Scientist: The surface in question is a largely helical face of translation initiation factor eIF4E from Zoopagomycota, with hydrophobic side chains bordered by polar ones. A 70-residue minibinder covers it.

The target is: MCPISTQAIKSQPHPSQIADSSFSVKSSIPQGTSKGSPVKSGPEMITVFTDPINFNVKHPLNNSWTLWYDSRGKKTNQSSWSQCLREVVSFNTVEDFWGAYNNLTRVSNLAPGSNYHLFKENIKPMWEDAANSEGGKWVIQFSRKAGEEINHLWLHSILCCIGETFLYEDQISGVVVSVRKGFYRLALWTRTSDDRQICEAICSHLKVSLNLSSQQQLEFQTHADATHGGLFNKGRYVV

The starting binder is: MSLFEEFEEIAKKNPRLHTLFAFIELKKRSVEYNSKNGGKSFLSEEEQYEILKSELELFKNLLKEYKASQ

Backbone model:
């Protein structure tokens, strides 16, 4: 049974809204080159790094990403949750990300039970996905008194993911923000759980990115331990 | 040198910051375009500036980590 959530994502972009990059509309030439081929001369590729005013191409991300949304009620179980989970948008350029993000409901405006999941394309936001089965997540909770600060924490987390700022960027599966009655939760999902050095390096970078104090502790939870319960539900690492 | 010019120089030399600089430049240009042309953004001008400010704070945070590793 899937709980009926009436809170729609306000800002679900249509394809035309995602493609509407008011600063790069005409210049989506993915692989133009002026070197070595005289047969067809296109405009020179100008990136934002070369000319921040007159650039003429979209700027690709290293990976494609998919944003998912779900809203869980009190009685949602595993199988009914998958029926509530839906894809919102996928993107693989900086411009398309902004087109999507600018139209999403802010985390601080979502009802309790709501989640956003941002995962690499081809990785479903569930531990059963092969990319996640050996992994875990770094978890941090914030009081609802954080208010709109959660919107900045979420943005910083997703920019570090899609911008690939982590040293071990290939070990990032995705990131989840969760709205609950008394708190917000951020969870950064990793492909590995038993390489402590990698997991701790990821956490250290996340703490810097979110400007957390060195005294703030985050908990690493393996997906395998969570499904088996018991003594291994304590965080495997605490940093 | 402005803080933004410092970001540009570091991003050119550090691949892990390269795409973040693009996020900032493209948001900055979107804000400027929308201010001049009554743009197509669904966000208010104030909301767009708050997002840009947030991005710059992220870059400042990561700059500390980069400089500490030098």
């Amino acid at each position: 049974m899937c709980p009926i959530s009436t809170q729609a994502i306000k800002s679900q972009p249509h394809p035309s809204q995602i493609a509407d990059s008011s600063f790069s509309v005409k210049s989506s030439i993915p692989q133009g080159t002026s070197k070595g081929s005289p047969v067809k001369s296109g405009p020179e590729m100008i990136t934002v790094f070369t000319d921040p005013i007159n650039f003429n191409v979209k700027h690709p991300l290293n990976n494609s990403w998919t944003l998912w949304y779900d809203s869980r009620g009190k009685k949602t179980n595993q199988s009914s949750w998958s029926q509530c989970l839906r894809e919102v948008v996928s993107f693989n350029t900086v411009e398309d990300f902004w087109g999507a993000y600018n139209n999403l409901t802010r985390v601080s405006n979502l009802a309790p039970g709501s989640n956003y999941h941002l995962f690499k394309e081809n990785i479903k936001p569930m531990w059963e996905d092969a990319a996640n089965s050996e992994g875990g997540k770094w978890v941090i909770q914030f009081s609802r008194k954080a208010g709109e600060e959660i919107n900045h924490l979420w943005l910083h987390s997703i920019l570090c993911c899609i911008g690939e700022t982590f040293l071990y960027e290939d070990q990032i599966s995705g990131v989840v923000v969760s709205v609950r009655k008394g708190f917000y939760r951020l969870a950064l999902w990793t492909r590995t759980s038993d390489d402590r050095q990698i997991c701790e390096a990821i956490c250290s970078h996340l703490k810097v990115s979110l400007n957390l104090s060195s005294q703030q502790q985050l908990e690493f939870q393996t997906h395998a331990d969570a499904t088996h319960g018991g003594l291994f539900n304590k965080g495997r690492y605490v940093v | 040198m402005s803080l933004f010019e410092e970001f540009e120089e570091i991003a050119k030399k550090n691949p892990r910051l390269h795409t973040l600089f693009a996020f900032i430049e493209l948001k900055k240009r979107s804000v400027e375009y929308n201010s001049k042309n009554g743009g197509k953004s669904f966000l208010s001008e104030e909301e767009q500036y708050e997002i840009l400010k947030s991005e710059l704070e992220l870059f400042k945070n990561l700059l500390k980590e980069y400089k500490a590793s030098q």

Colleague: The structures and effects we discuss are all computed, from predicted complexes assessed at the interface, rather than measured. Each step is compared with the parent, the best design so far.

Scientist: Take E47R and N61R in binder helix 3. Glu47 grazes target Arg106, while Asn61 contacts target Val208, Asn211 and the Ser209 backbone. Do they improve predicted binding?

Colleague: Yes, and both carry forward. Arg61 hydrogen-bonds to target His156 and the Val208 and Ser209 backbones. Arg47 lies against target Arg106 despite their like charges, and binder Glu50 gains a hydrogen bond to target His152. Arginine's reach may help, though neither change is isolated.

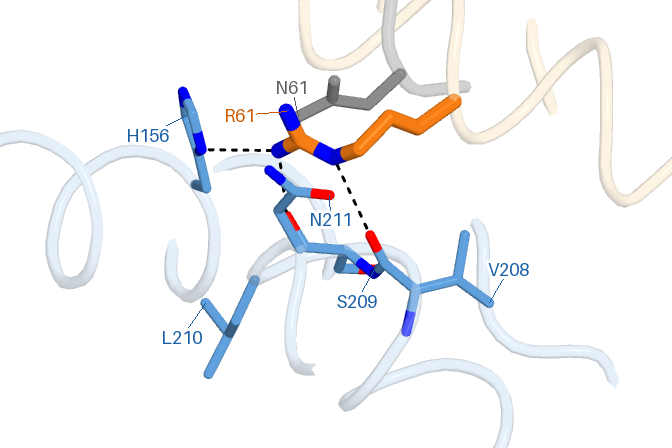
N61R, old side chain gray and new orange, with target His156, Val208, Ser209 and Asn211 in blue. Here and below, any dashes link polar atoms that lie close in one sampled model; a bond that most other predictions lack is treated as absent in the text.

Scientist: How would you categorise E50V with E55R? Glu50 has that hydrogen bond, and Glu55 rests against target Trp98.

Colleague: Strongly affinity-reducing, by prediction. No reliable pose emerges, so the lost bond and the reversed charge are only possible causes.

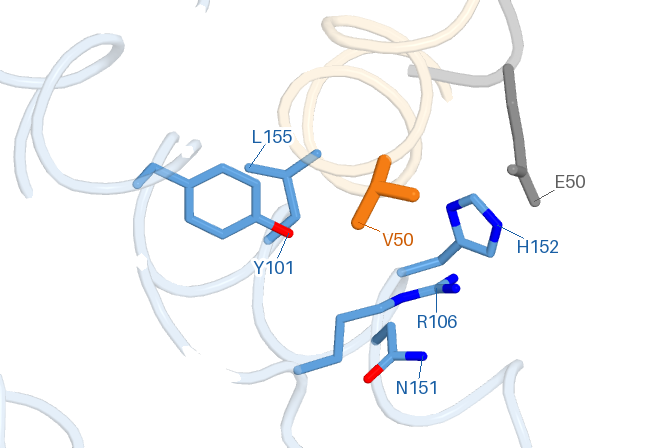
E50V laid onto the parent's pose, near target Arg106, His152 and Leu155.

Scientist: Tighter or looser after R16H and L62M? Arg16 touches target Thr165 and Leu167; Leu62 touches target Thr165, His205 and Ser209.

Colleague: Predicted to be far looser, with the binder's placement uncertain. Both changes border target Thr165 and might disturb packing there.

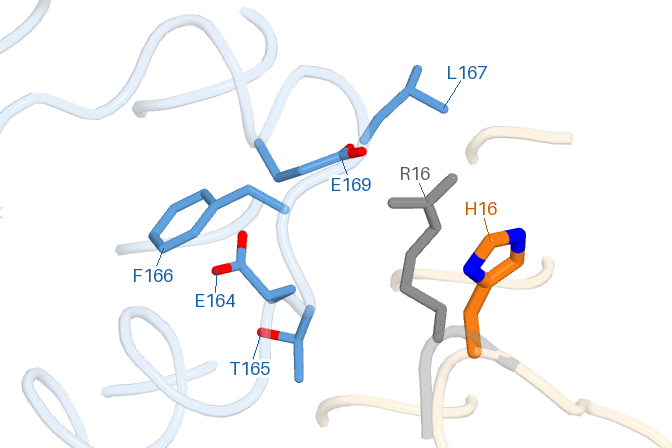
R16H laid onto the parent's pose, near target Thr165, Leu167 and Glu169.

Scientist: Do F42Q and E50L improve binding? Phe42, in the binder's loop, touches target Gln17 in this parent, and Glu50 bonds to target His152.

Colleague: No, the prediction is roughly neutral, so the parent stays. Gln42 hydrogen-bonds to target Asn103, while Leu50 only brushes target His152. The Glu50 bond seems dispensable, unless the new contacts compensate.

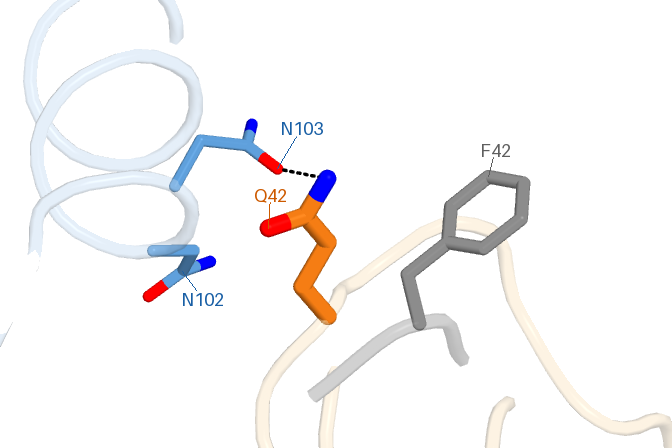
F42Q near target Asn102 and Asn103, with the old binder laid onto the new pose.

Scientist: Categorise H18Q with S30D, in binder helix 2. His18 and Ser30 just skim target His59 and Ile18, respectively.

Colleague: Affinity-enhancing in the model, and this becomes the parent. Gln18 has no lasting target contact, and Asp30 hardly reaches target Asn102, so the contacts don't explain the gain.

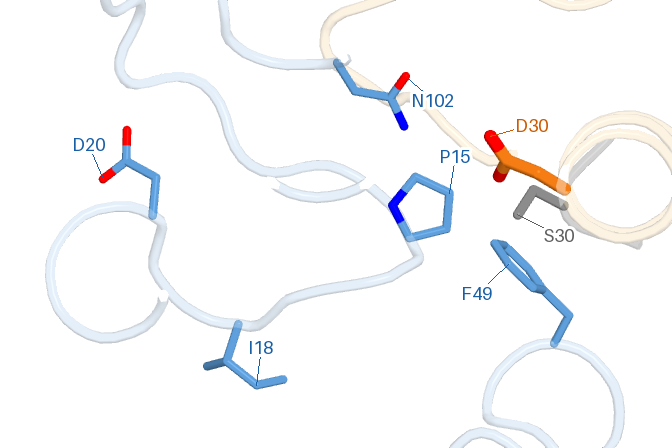
S30D with target Ile18, Phe49 and Asn102.

Scientist: Tighter or looser with E50N and E55D? Glu50 still meets target His152, and Glu55 target Trp98.

Colleague: Much looser, as predicted affinity goes, with no dependable pose. Since binder position 50 tolerates leucine, suspicion falls on losing Glu55. Aspartate keeps the charge but is shorter, so reach toward the tryptophan may matter, though Asn50 could also hurt.

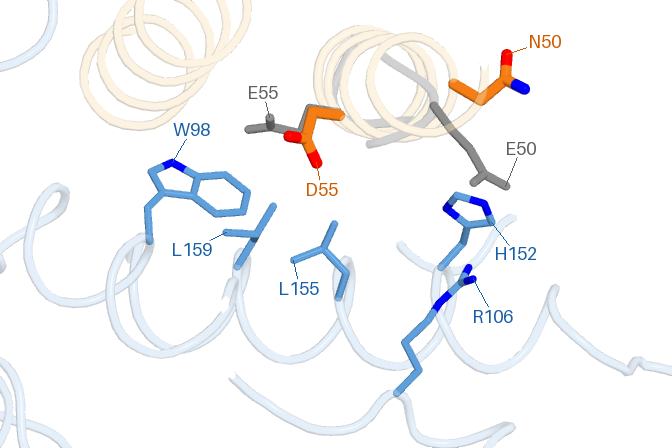
E55D and E50N laid onto the parent's pose, near target Trp98 and His152.

Scientist: Do the loop changes S41T and F42L improve binding? Ser41 has no regular target partner, and Phe42 now touches target Gln12.

Colleague: No, predicted binding is about level. Leu42 meets target Asn103, binder Arg47 gains a salt bridge to target Glu148, and binder Phe23 loses target Leu61. These differences may offset one another.

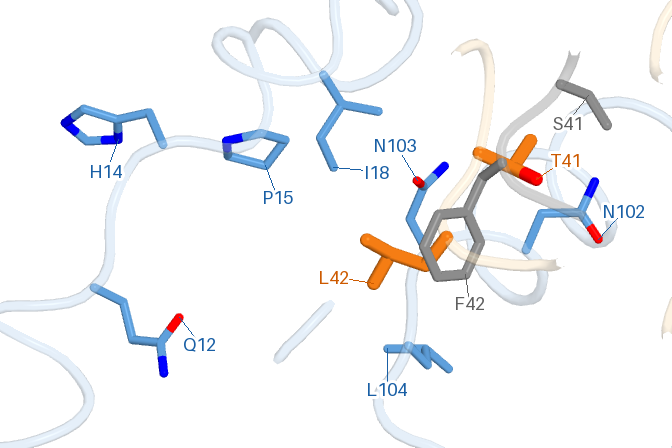
F42L and S41T with target Gln12, Asn102 and Asn103.

Scientist: Which category fits Q48H with L62P? Gln48 makes no persistent target contact; Leu62 sits against target Thr165, His205 and Ser209.

Colleague: Severely affinity-reducing in the prediction, which cannot place the binder confidently. Proline lacks the backbone hydrogen that a helix uses for bonding, so it plausibly disrupts helix 3, although His48 isn't cleared.

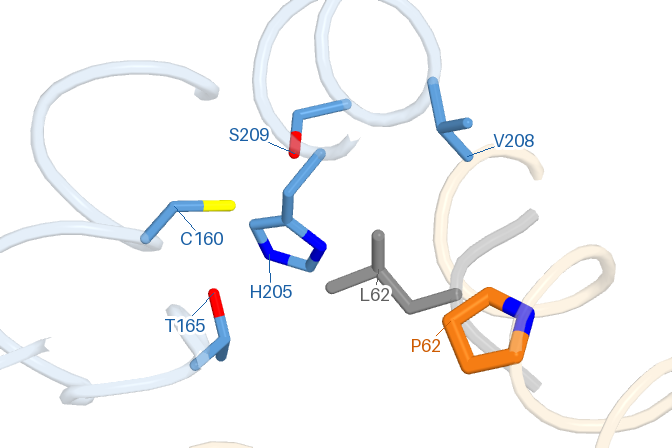
L62P laid onto the parent's pose, near target Thr165, His205 and Ser209.

Scientist: Tighter or looser after F23L and R29Q? Phe23 nestles among target Leu61, Val94, Phe97, Trp98, Leu159 and Ile162. Arg29 has no consistent contact.

Colleague: Neither, really, in the model. The pose shifts, and Leu23 keeps all those partners except Leu61, along with a backbone hydrogen bond to target Trp98. A smaller hydrophobic side chain apparently serves this pocket too.

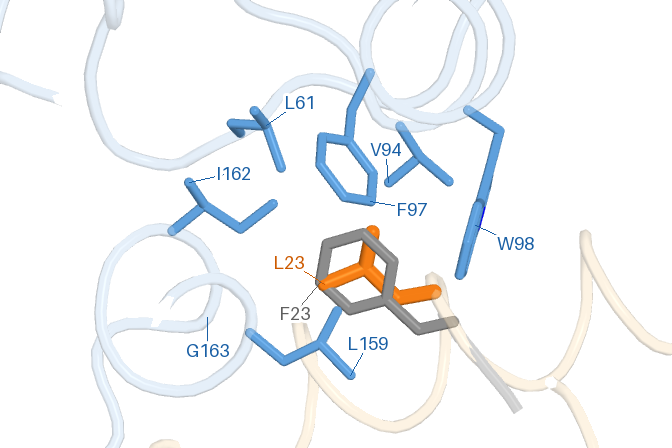
F23L among target Leu61, Val94, Phe97, Trp98, Leu159 and Ile162.

Scientist: Does F23L improve binding when paired with A22T? Phe23 fills that pocket, and Ala22 touches target His59.

Colleague: No, it's computed to be roughly neutral. Thr22 keeps that contact, and the pose shifts again. In both Leu23 variants, binder Thr19 bonds to target Asn62 and binder Leu20 reaches target Thr165, perhaps making up for the missing ring.

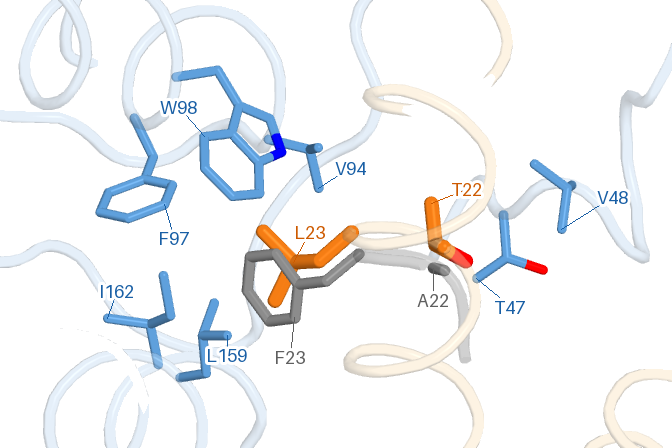
F23L and A22T with target Val48, Val94, Trp98 and Leu159.

Scientist: Categorise D30Q with L58D. Asp30 grazes target Asn102, while Leu58 lies against target His156, Leu159, Cys160 and Ser209.

Colleague: Expected to be sharply affinity-reducing, with no trustworthy pose. Burying a charge where leucine sits is costly, making Asp58 the likelier cause, though the two changes aren't separated.

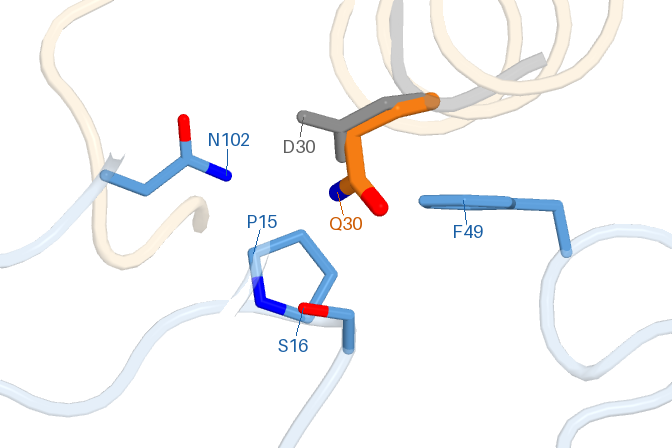
D30Q laid onto the parent's pose, near target Phe49 and Asn102.

Scientist: Tighter or looser with K40E and R61M? Lys40, in the loop, has no stable target contact. Arg61 bonds to target His156, Val208 and Ser209 and touches Asn211.

Colleague: Neither, according to the prediction. Glu40 stays unengaged, and Met61 keeps only target Asn211. That cautions against crediting the arginine's hydrogen bonds for the first step's gain.

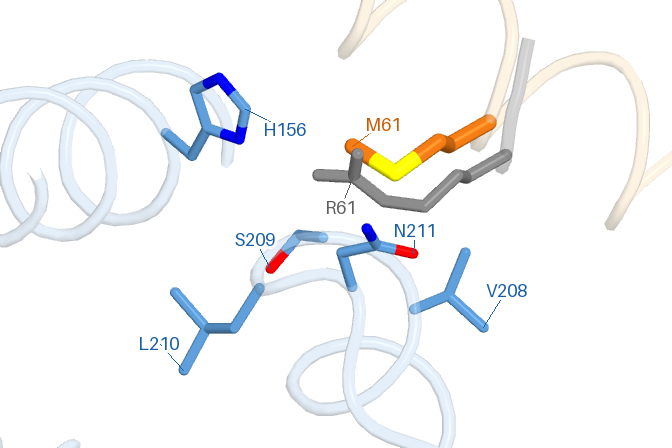
R61M with target His156, Val208, Ser209 and Asn211.

Scientist: Do R16I and R29Q improve binding? In this parent, Arg16 touches target Thr165 and Leu167, bonds to the Phe166 backbone and forms a salt bridge with Glu169. Arg29 remains without a regular partner.

Colleague: No, they make predicted binding far worse, leaving the pose unresolved. R29Q is tolerated alongside F23L, which points to losing Arg16. Isoleucine can supply neither polar interaction, and the earlier histidine is shorter and mostly uncharged.

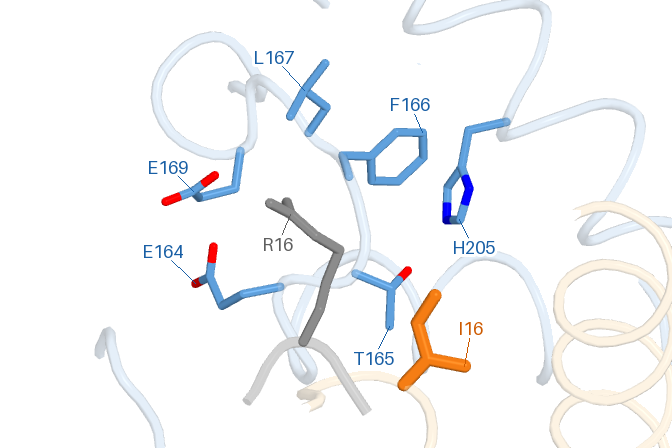
R16I laid onto the parent's pose, near target Thr165, Phe166, Leu167 and Glu169.

Scientist: Where do you class F42E with R47H? Phe42 contacts target Gln12, and Arg47 target Arg106.

Colleague: Affinity-neutral, as modelled. Glu42 meets target Asn103, and His47 stays against target Arg106 without the like-charge pairing. Any relief may be offset by losses, including binder Ser54's hydrogen bond to target His152.

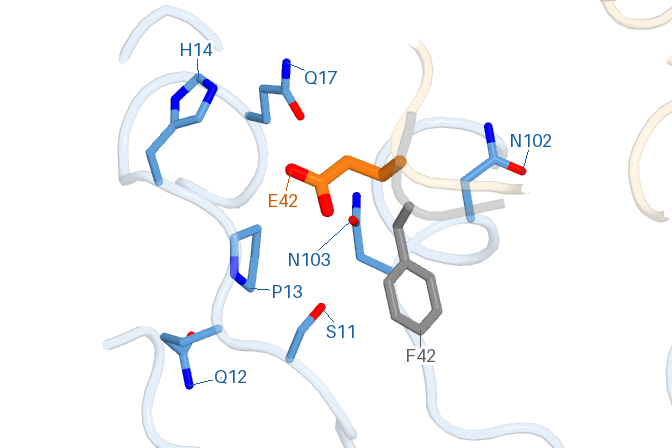
F42E with target Gln12, Gln17 and Asn103.

Scientist: Tighter or looser after F42Y and L43I? Phe42 leans on target Gln12, and Leu43 on target Asn102.

Colleague: Neither is expected. Tyr42 and Ile43 keep the same partners, probably because both resemble the residues they replace.

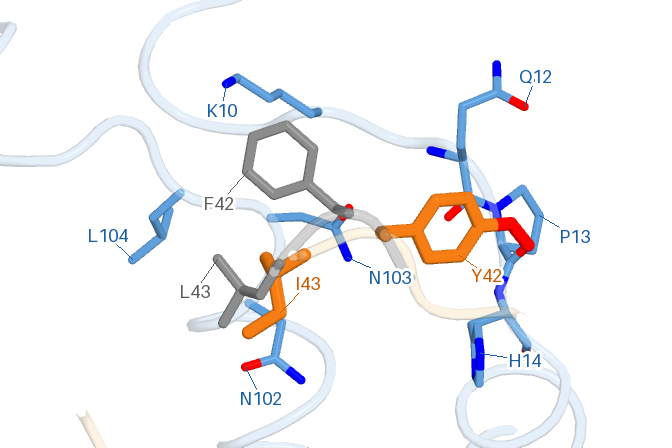
F42Y and L43I with target Gln12, Asn102 and Asn103.

Scientist: Do R47K and L62F improve binding? Arg47 adjoins target Arg106, and Leu62 meets target Thr165, His205 and Ser209.

Colleague: No, they make predicted binding worse. Lys47 forms a salt bridge with target Glu148, and Phe62 adds target Cys160. But the pose shifts, binder Leu58 loses that cysteine, and binder Ser54 loses its bond to target His152. The larger ring may crowd the site, though its effect isn't isolated.

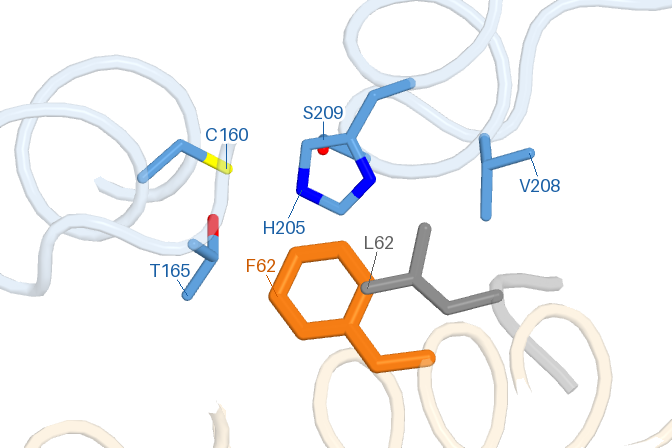
L62F with target Cys160, Thr165, His205 and Ser209.

Scientist: Which design comes out best overall?

Colleague: The one carrying E47R, N61R, H18Q and S30D, which is predicted to bind far better than the start and has a confidently modelled interface.

Its sequence is: MSLFEEFEEIAKKNPRLQTLFAFIELKKRDVEYNSKNGGKSFLSEERQYEILKSELELFKRLLKEYKASQ

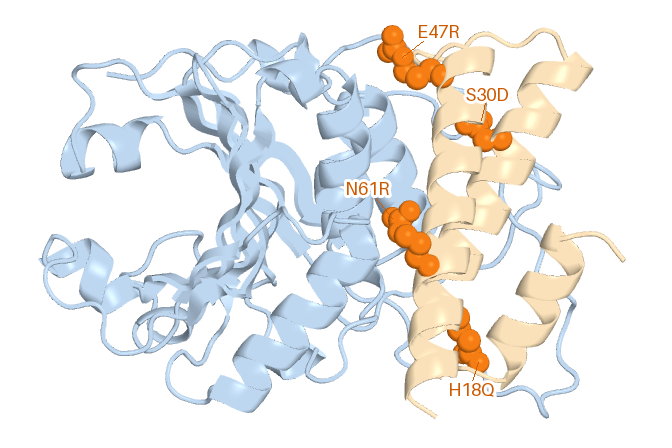
The whole final complex, target pale blue and binder pale orange, with side chains that differ from the start as orange spheres.

Scientist: So what does this target want from a binder?

Colleague: The predictions favor a hydrophobic centre spread over two binder helices. Phenylalanine or leucine at binder position 23 fills the pocket beside target Trp98, supported by binder Leu20, Leu26 and Ile51. Binder Leu58 and Leu62 cover the patch around target Cys160, Thr165 and Ser209.

Around that centre, they favor long charged side chains: binder Arg16 toward the target's Phe166 backbone and Glu169, and binder Glu55 against target Trp98. Binder Lys27, Ser54 and Glu65 add hydrogen bonds, though no step tests them. The four retained changes are favored as pairs, with individual credit uncertain. Binder positions 42, 47 and 61 accept some alternatives, the loop position being especially tolerant.

The predictions argue against replacing binder Arg16 or Glu55, putting a charge at position 58, or exchanging Leu62 for proline, methionine or phenylalanine. Each warning is an inference from paired changes.